# Nanobody substitutions against an Algoriphagus PIN domain-containing protein

Target, a PIN domain-containing protein from Algoriphagus: MASSYFLDSDVILDFLLKRLPFNIGAKQIFQLSFNHRVKIFVSSLAITNVHYICTKAVGKEESLLLLEELADLVKILSVGEKEIFSAMKSGFPDFEDAIQHFTALQDSQIEGIITRNTADFRKSKLPIYSPESFLALFK

Starting nanobody, numbered sequentially along the chain: DVQLQESGGGLVQAGGSLRLSCAASGSIDDFILVGWWRQAPGKEREFVARISDVGIIKLADSVKGRFTISIDSAENTLALQMNRLKPEDTAVYYCFAYDLNSYWGQGTQVTVSS

This is the structural model for those sequences.
Amino acid sequence: MASSYFLDSDVILDFLLKRLPFNIGAKQIFQLSFNHRVKIFVSSLAITNVHYICTKAVGKEESLLLLEELADLVKILSVGEKEIFSAMKSGFPDFEDAIQHFTALQDSQIEGIITRNTADFRKSKLPIYSPESFLALFK
Amino acid sequence: DVQLQESGGGLVQAGGSLRLSCAASGSIDDFILVGWWRQAPGKEREFVARISDVGIIKLADSVKGRFTISIDSAENTLALQMNRLKPEDTAVYYCFAYDLNSYWGQGTQVTVSS
């Protein structure tokens, strides 16, 4: 049974936009998903943010092509009122990171959060992995 | 710079087969996406097939079960095997590669006669 992890927007962008040097680890994470070694979850908020940033970087048609590839590699979790209100009360340094955290808590099978900004998740109730520390689990 | 060269087009009777090939000047395995689009006279360019750098393959519904896309890493080529061709498959077929910039080949004509 494949383990489940939640992925932050920055790692998604590293993969889709080949952001050096971070794209190497990001691609390896998505390769594990393609090979069914892990299940990767992302938030619907992250999808919206990724679309916005990709559109600015590569244009509208290309951003949708990149989102189609992403959609085959991830499961999307809805961000709702409950996640927003929890984030507002949370004391996280970054409001969007708080939303990501509470969205990840929707599914009890999610074993951790993968992000480049581990310090921003110091209040997280889930284990926090950098891409490098996550990949070390799968040597 | 990336250059793409298609080959293998031609005239074929309905029910026949053709294999298109696309040679790339750079490493084909390094692109985010590589694939095939086609354009019939008087129609907009339409998607046929693509393969991503992690291995995801997508085919248009109209060609599923008939067309197969593949990469030959040793020859650095992208291929499209087209079986059970129909007259509606008649089009110019373009090789496409994407690596934050879009690259298109010159196209190769495929004509399927009834």
């Amino acid at each position: 049974m494949a383990s489940s992890y939640f992925l932050d927007s920055d790692v998604i962008l590293d993969f889709l936009l080949k952001r050096l040097p971070f794209n190497i680890g990001a691609k390896q994470i998505f390769q594990l998903s393609f090979n069914h070694r892990v299940k990767i979850f992302v938030s619907s908020l992250a999808i919206t943010n990724v679309h916005y940033i990709c559109t600015k970087a590569v244009g509208k048609e290309e951003s949708l092509l990149l989102l189609e590839e992403l959609a085959d590699l991830v499961k999307i979790l809805s961000v709702g009122e409950k996640e927003i209100f929890s984030a507002m009360k949370s004391g996280f340094p970054d409001f969007e990171d708080a939303i990501q955290h509470f969205t990840a808590l929707q599914d009890s099978q999610i074993e951790g959060i993968i992000t480049r900004n581990t310090a921003d998740f110091r209040k997280s109730k889930l284990p926090i992995y950098s891409p490098e520390s996550f990949l070390a689990l799968f040597k | 710079d990336v250059q793409l060269q298609e080959s293998g087009g031609g005239l074929v009777q309905a029910g026949g087969s053709l294999r298109l090939s696309c040679a790339a000047s750079g490493s084909i395995d390094d692109f985010i996406l590589v694939g095939w689009w086609r354009q019939a006279p008087g129609k907009e360019r339409e998607f046929v097939a693509r393969i991503s750098d992690v291995g995801i393959i997508k085919l248009a519904d109209s060609v599923k079960g008939r067309f197969t896309i593949s990469i030959d890493s040793a020859e650095n080529t992208l291929a499209l095997q087209m079986n059970r061709l129909k007259p509606e498959d008649t089009a110019v077929y373009y090789c496409f590669a994407y690596d934050l910039n879009s690259y298109w080949g010159q196209g190769t004509q495929v004509t399927v006669s009834s």

All structures and binding effects here were computed rather than measured, and the predictions may be mistaken.

## Arg50Met + Ser102Asn

With Arg50Met + Ser102Asn, the binder's predicted hold on the target loosened greatly. In the starting design, which served as the first template, Arg50 of CDR2 lay against target Leu65 and formed a salt bridge with target Glu68. Ser102 of CDR3 hydrogen-bonded to target Glu62. Methionine keeps a long nonpolar chain but lacks the charge, while asparagine changes the reach of the hydrogen bond. The candidate could not be placed reliably on the target, and neither substitution could be blamed separately.

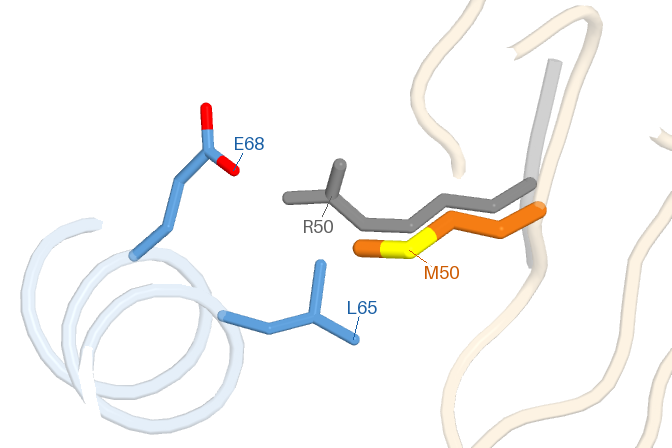
Arg50Met is shown beside target Leu65 and Glu68, with the old side chain in gray, the new one in orange and target residues in blue. Dashes in these pictures mark polar contacts in a single prediction; the text follows the consensus of the predictions, so the two can differ.

## Ile56Tyr

The predicted affinity conferred by Ile56Tyr trailed far behind that of the template. Ile56, in CDR2, had rested against the target's helical residues Phe34 and Leu73. Tyrosine might seem a natural partner for these hydrophobic groups, but no dependable binding geometry emerged. Its long, rigid side chain may have needed more room than the site offered.

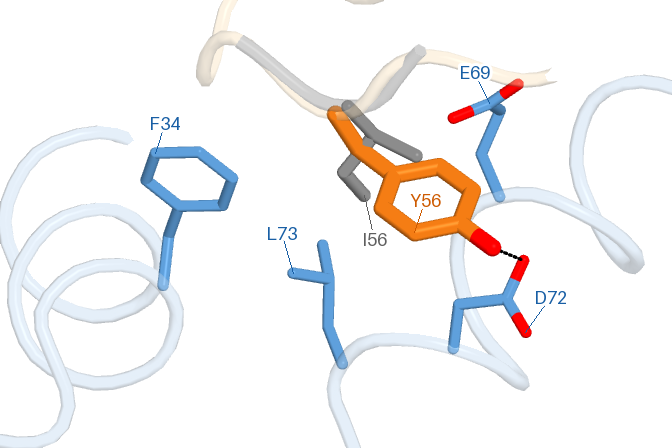
Ile56Tyr is shown with target Phe34, Glu69, Asp72 and Leu73.

## Asp99Ile

With Asp99Ile, predicted binding suffered severely. Asp99 of CDR3 had formed a salt bridge with Lys18, in a loop of the target. Isoleucine put a branched hydrocarbon in place of the carboxylate, and the arrangement of the complex became uncertain. The cost could have come from the missing charge or from a change in the shape of CDR3.

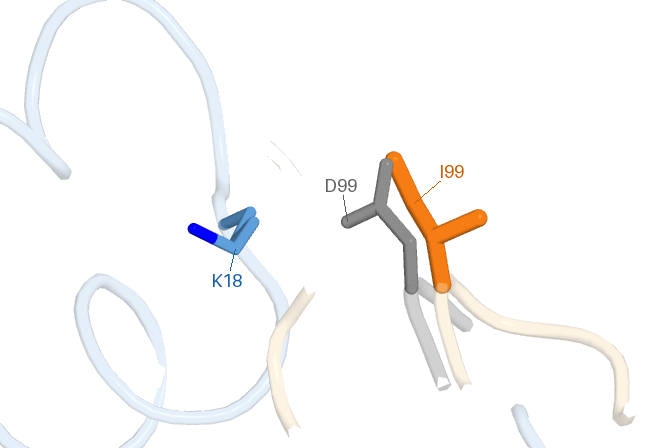
Asp99Ile is shown with target Lys18.

## Tyr98Asn

For the Tyr98Asn variant, the interface was predicted to bind far worse. The ring of Tyr98, in CDR3, had lain against Glu62 and Leu66 on a target helix. Asparagine can form hydrogen bonds but offers little nonpolar surface, which may explain why no convincing complex was obtained.

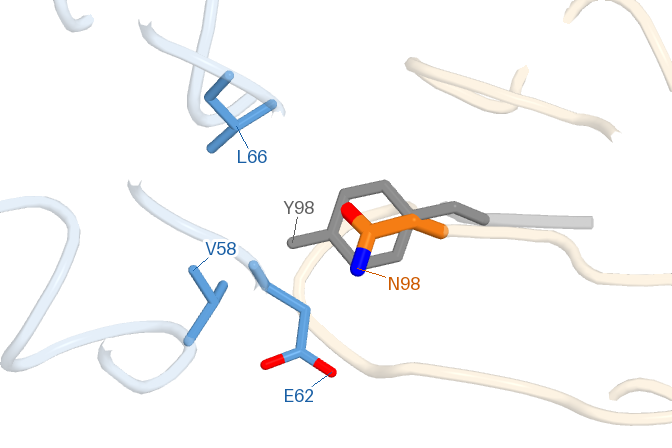
Tyr98Asn is shown with target Val58, Glu62 and Leu66.

## Tyr98Glu

With Tyr98Glu, the modelled hold on the target weakened sharply. Glutamate also gave up the ring's contacts with target Glu62 and Leu66, and it brought a negative charge to an acidic helix. Again the binder found no well-defined position. Since neutral asparagine had also fared badly, loss of the ring was a likelier common cause than repulsion.

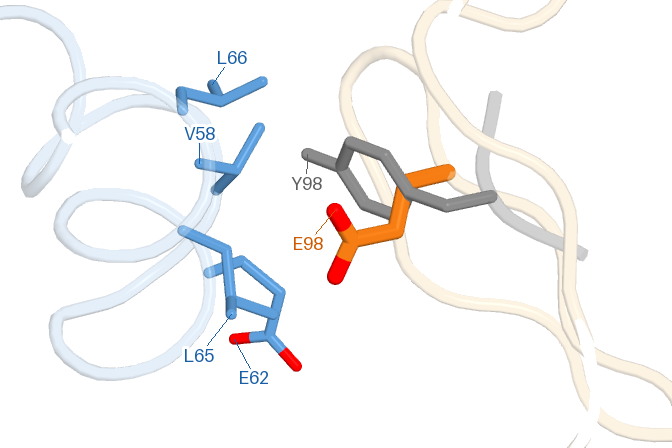
Tyr98Glu is shown with target Val58, Glu62, Leu65 and Leu66.

## Ile56Phe

The affinity computed for Ile56Phe fell far short of the template's. Phenylalanine kept the hydrophobic character that isoleucine had presented to target Phe34 and Leu73, yet it produced no reliable model of the complex. This suggested that the difficulty with tyrosine had been the bulky ring rather than the hydroxyl.

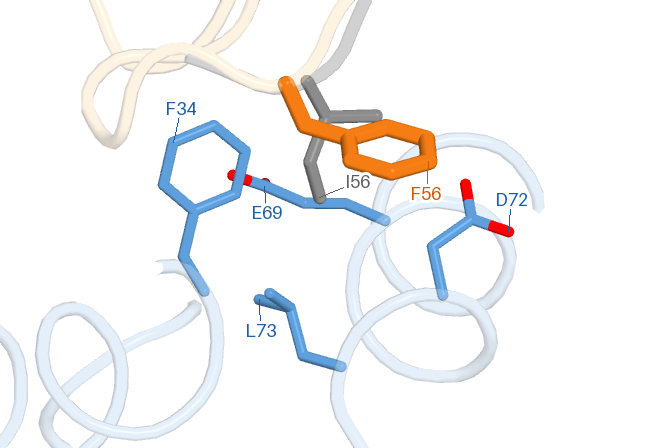
Ile56Phe is shown with target Phe34, Glu69, Asp72 and Leu73.

## Ile56Thr

With Ile56Thr, predicted binding improved, and this candidate became the template. Where isoleucine had met target Phe34 and Leu73, threonine lay against target Asp72. Nearby, binder Val54 exchanged a backbone hydrogen bond to target Gln31 for packing against that residue. Threonine is branched like isoleucine but smaller and more polar, which plausibly suited a site where hydrophobic and acidic residues meet.

The salt bridge between binder Asp99 and target Lys18 also disappeared, so that pairing alone seemed unlikely to explain the earlier Asp99Ile result.

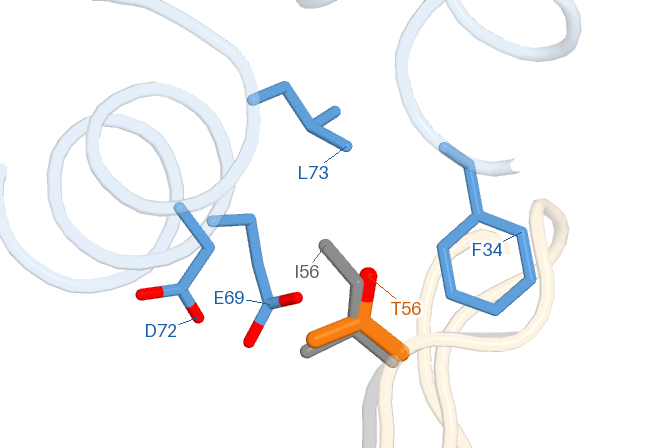
Ile56Thr is shown with target Phe34, Glu69, Asp72 and Leu73.

## Asp29Ser + Ile32Val

For the Asp29Ser + Ile32Val variant, the interface was expected to bind worse than that of the Thr56 template. Both positions lay in CDR1. Residue 29 had no persistent contact with the target in either form, and Val32 leaned on target Lys18 as isoleucine had. In CDR3, Asp99 recovered its salt bridge to Lys18, while Leu100 lost contact with target Val58. This candidate could not show which substitution was responsible.

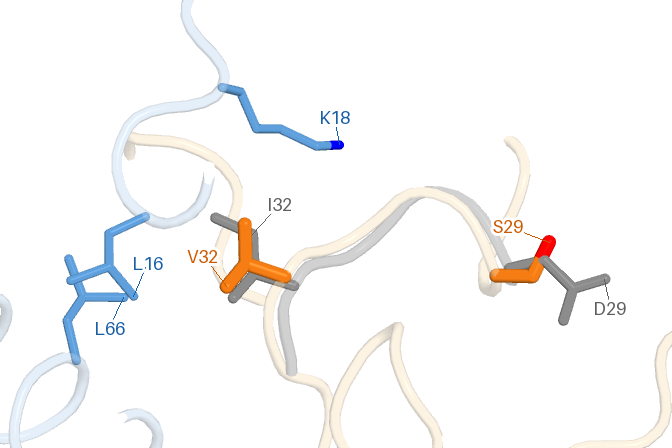
Asp29Ser + Ile32Val is shown with target Leu16, Lys18 and Leu66.

## Lys58Arg

With Lys58Arg, the binder's predicted hold was essentially unchanged, and the template was kept. Arginine preserved this CDR2 position's salt bridge with target Asp72. It also reached target Glu68, resting against it and hydrogen-bonding to its backbone, while binder Asp53 gained a salt bridge with target Lys27. The extra contacts brought no evident benefit, suggesting that either positive side chain served.

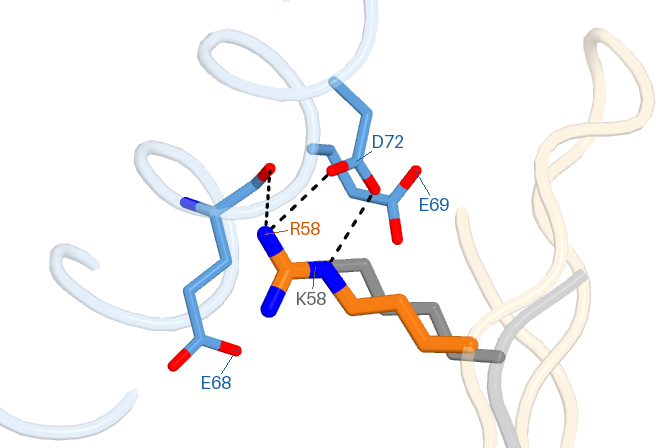
Lys58Arg is shown with target Glu68, Glu69 and Asp72.

## Ile32Val

The predicted affinity conferred by Ile32Val alone trailed that of the template. Valine still touched target Lys18, and binder Leu100 again parted from target Val58. Elsewhere in CDR3, Tyr98 gained contact with target Val58, Asp99 paired with target Lys18 and Ser102 hydrogen-bonded to target Glu62.

These contacts did not readily explain the decline, though valine, one carbon smaller, may have fitted less snugly. Ile32Val was thus enough to account for the earlier setback with Asp29Ser.

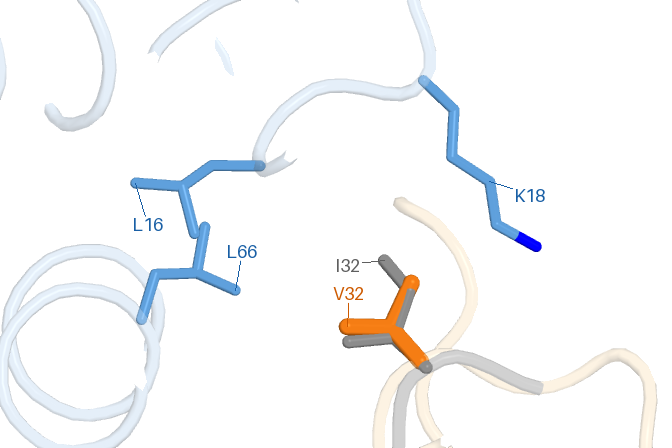
Ile32Val is shown with target Leu16, Lys18 and Leu66.

## Ser52Thr

With Ser52Thr, computed binding suffered heavily. In the template, Ser52 of CDR2 only grazed target Glu69. Threonine pressed against that glutamate, and binder Leu33 lost its own contact with it. The added methyl group may have crowded a tight part of the interface, even though the hydroxyl was retained.

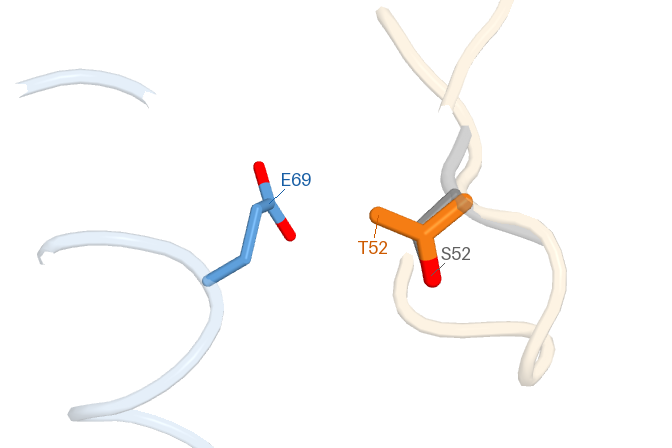
Ser52Thr is shown with target Glu69.

## Arg50His

For the Arg50His variant, the interface was predicted to bind much more weakly. In the template, Arg50 lay along target Leu65 and formed salt bridges with target Glu68 and Glu69. Histidine, shorter and mostly uncharged at neutral pH, made no lasting contact with the target. The site appeared to need both reach and positive charge, a reading consistent with the earlier methionine candidate.

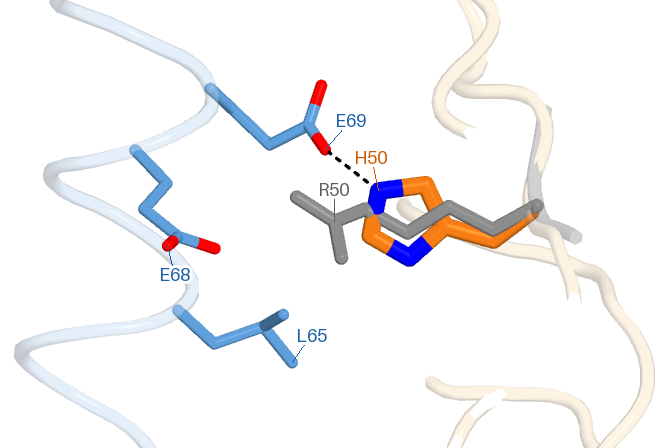
Arg50His is shown with target Leu65, Glu68 and Glu69.

## Asp53Ser + Lys58Arg

With Asp53Ser + Lys58Arg, the modelled hold on the target loosened. Asp53 of CDR2 had rested on target Lys27, whereas serine only brushed Lys27 and Phe15. Arg58 kept the salt bridge to target Asp72 and hydrogen-bonded to the backbone of target Glu68. Binder Asp99 regained target Lys18, and binder Leu100 left target Val58.

Because Lys58Arg alone had been neutral, Asp53Ser was the likelier cause, perhaps by removing a negative charge beside Lys27.

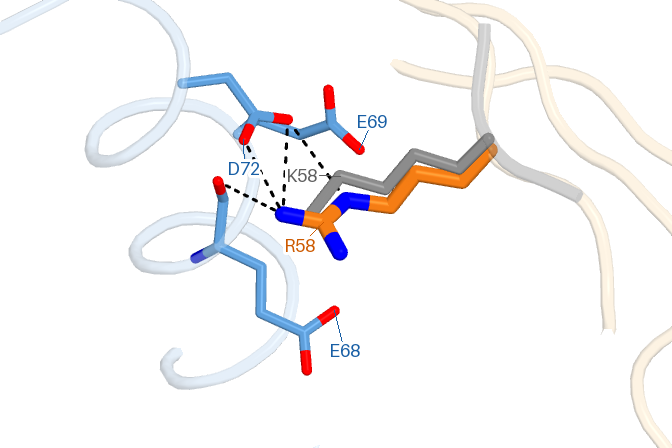
Lys58Arg is shown with target Glu68, Glu69 and Asp72.

## Asp30Gln + Thr56Trp

The affinity expected from Asp30Gln + Thr56Trp lay far below that of the template. Asp30 of CDR1 had shared a backbone hydrogen bond with target Lys18, and Thr56 had lain against target Asp72. The candidate settled into no trustworthy binding arrangement. Tryptophan fitted the pattern of aromatic rings faring badly at position 56, but a contribution from Asp30Gln could not be excluded.

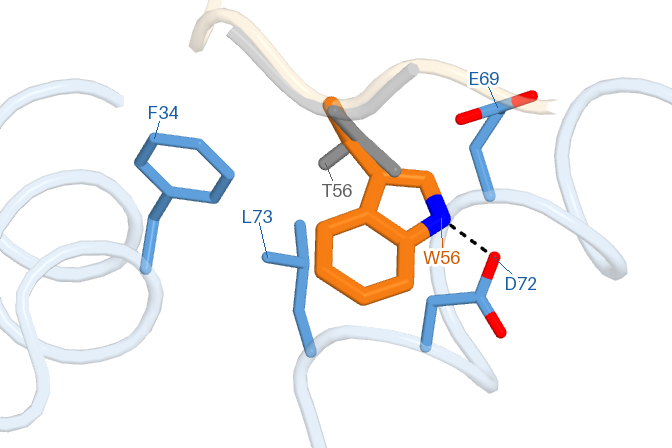
Thr56Trp is shown with target Phe34, Glu69, Asp72 and Leu73.

## Lys58Arg + Leu100Gly

With Lys58Arg + Leu100Gly, predicted binding improved greatly, and both substitutions were carried forward. Arg58 maintained the salt bridge with target Asp72. Leu100 of CDR3 had packed against target Leu17 and Val58, whereas glycine scarcely reached Val58. Elsewhere, the binder's framework residue Trp37 met target Leu65, Asp53 formed a salt bridge with target Lys27, and Thr56 reached target Phe34. Binder Tyr98 lost contact with target Glu62.

The neutral result for Lys58Arg alone pointed to Leu100Gly, although glycine was never tested without the arginine. Removing the side chain and making the loop more flexible may have let the rest of the binder sit closer.

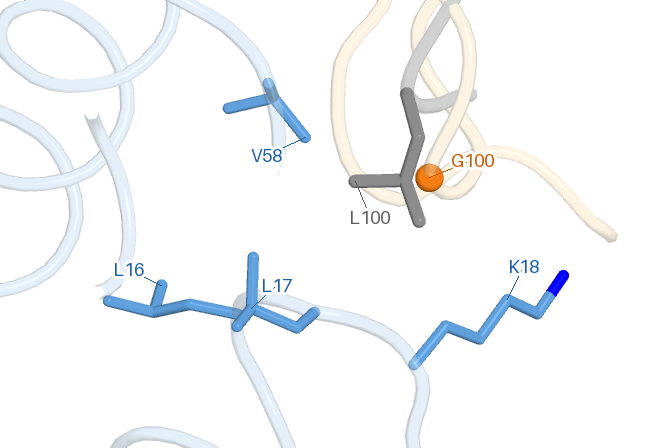
Leu100Gly is shown with target Leu16, Leu17, Lys18 and Val58.

## The resulting design

The best design overall carried Ile56Thr + Lys58Arg + Leu100Gly. Its interface was modelled with confidence, and it was predicted to bind far better than the starting nanobody.

Its sequence was: DVQLQESGGGLVQAGGSLRLSCAASGSIDDFILVGWWRQAPGKEREFVARISDVGTIRLADSVKGRFTISIDSAENTLALQMNRLKPEDTAVYYCFAYDGNSYWGQGTQVTVSS

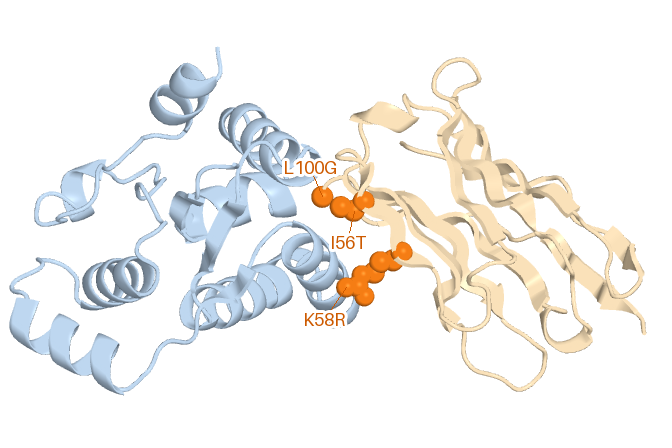
The whole final complex is shown with the target in pale blue, the binder in pale orange and the side chains that differ from the start as orange spheres.

## What the predictions favored

Along the target's acidic helix, the predictions favored long, positive binder side chains: Arg50 facing Glu68 and Glu69, and arginine or lysine at position 58 facing Asp72. Small hydroxyl-bearing residues fitted alongside them. In the final model, binder Ser52 and Thr56 hydrogen-bonded to target Glu69, and binder Ser102 to target Glu62. Opposite target Lys27, the acidic Asp53 appeared preferable to serine.

The target's nonpolar surface called for groups of the appropriate size. Binder Tyr98 covered target Val58 and Leu66 and hydrogen-bonded to the backbone of target Leu16, while binder Ile32 met target Phe15 and Lys18. Binder Leu33, Trp37 and Phe96 gathered around target Leu65, and binder Val54 lay against target Phe15, Lys27, Gln31 and Leu73, although these binder positions were never varied.

The predictions disfavored aromatic rings at binder position 56, added bulk at 52, a shorter side chain at 32, and loss of the ring at 98 or the arginine at 50. Aspartate at 99 was preferred to isoleucine even without a lasting salt bridge. At position 100 they favored glycine, at least alongside Arg58, although leucine had touched more of the target.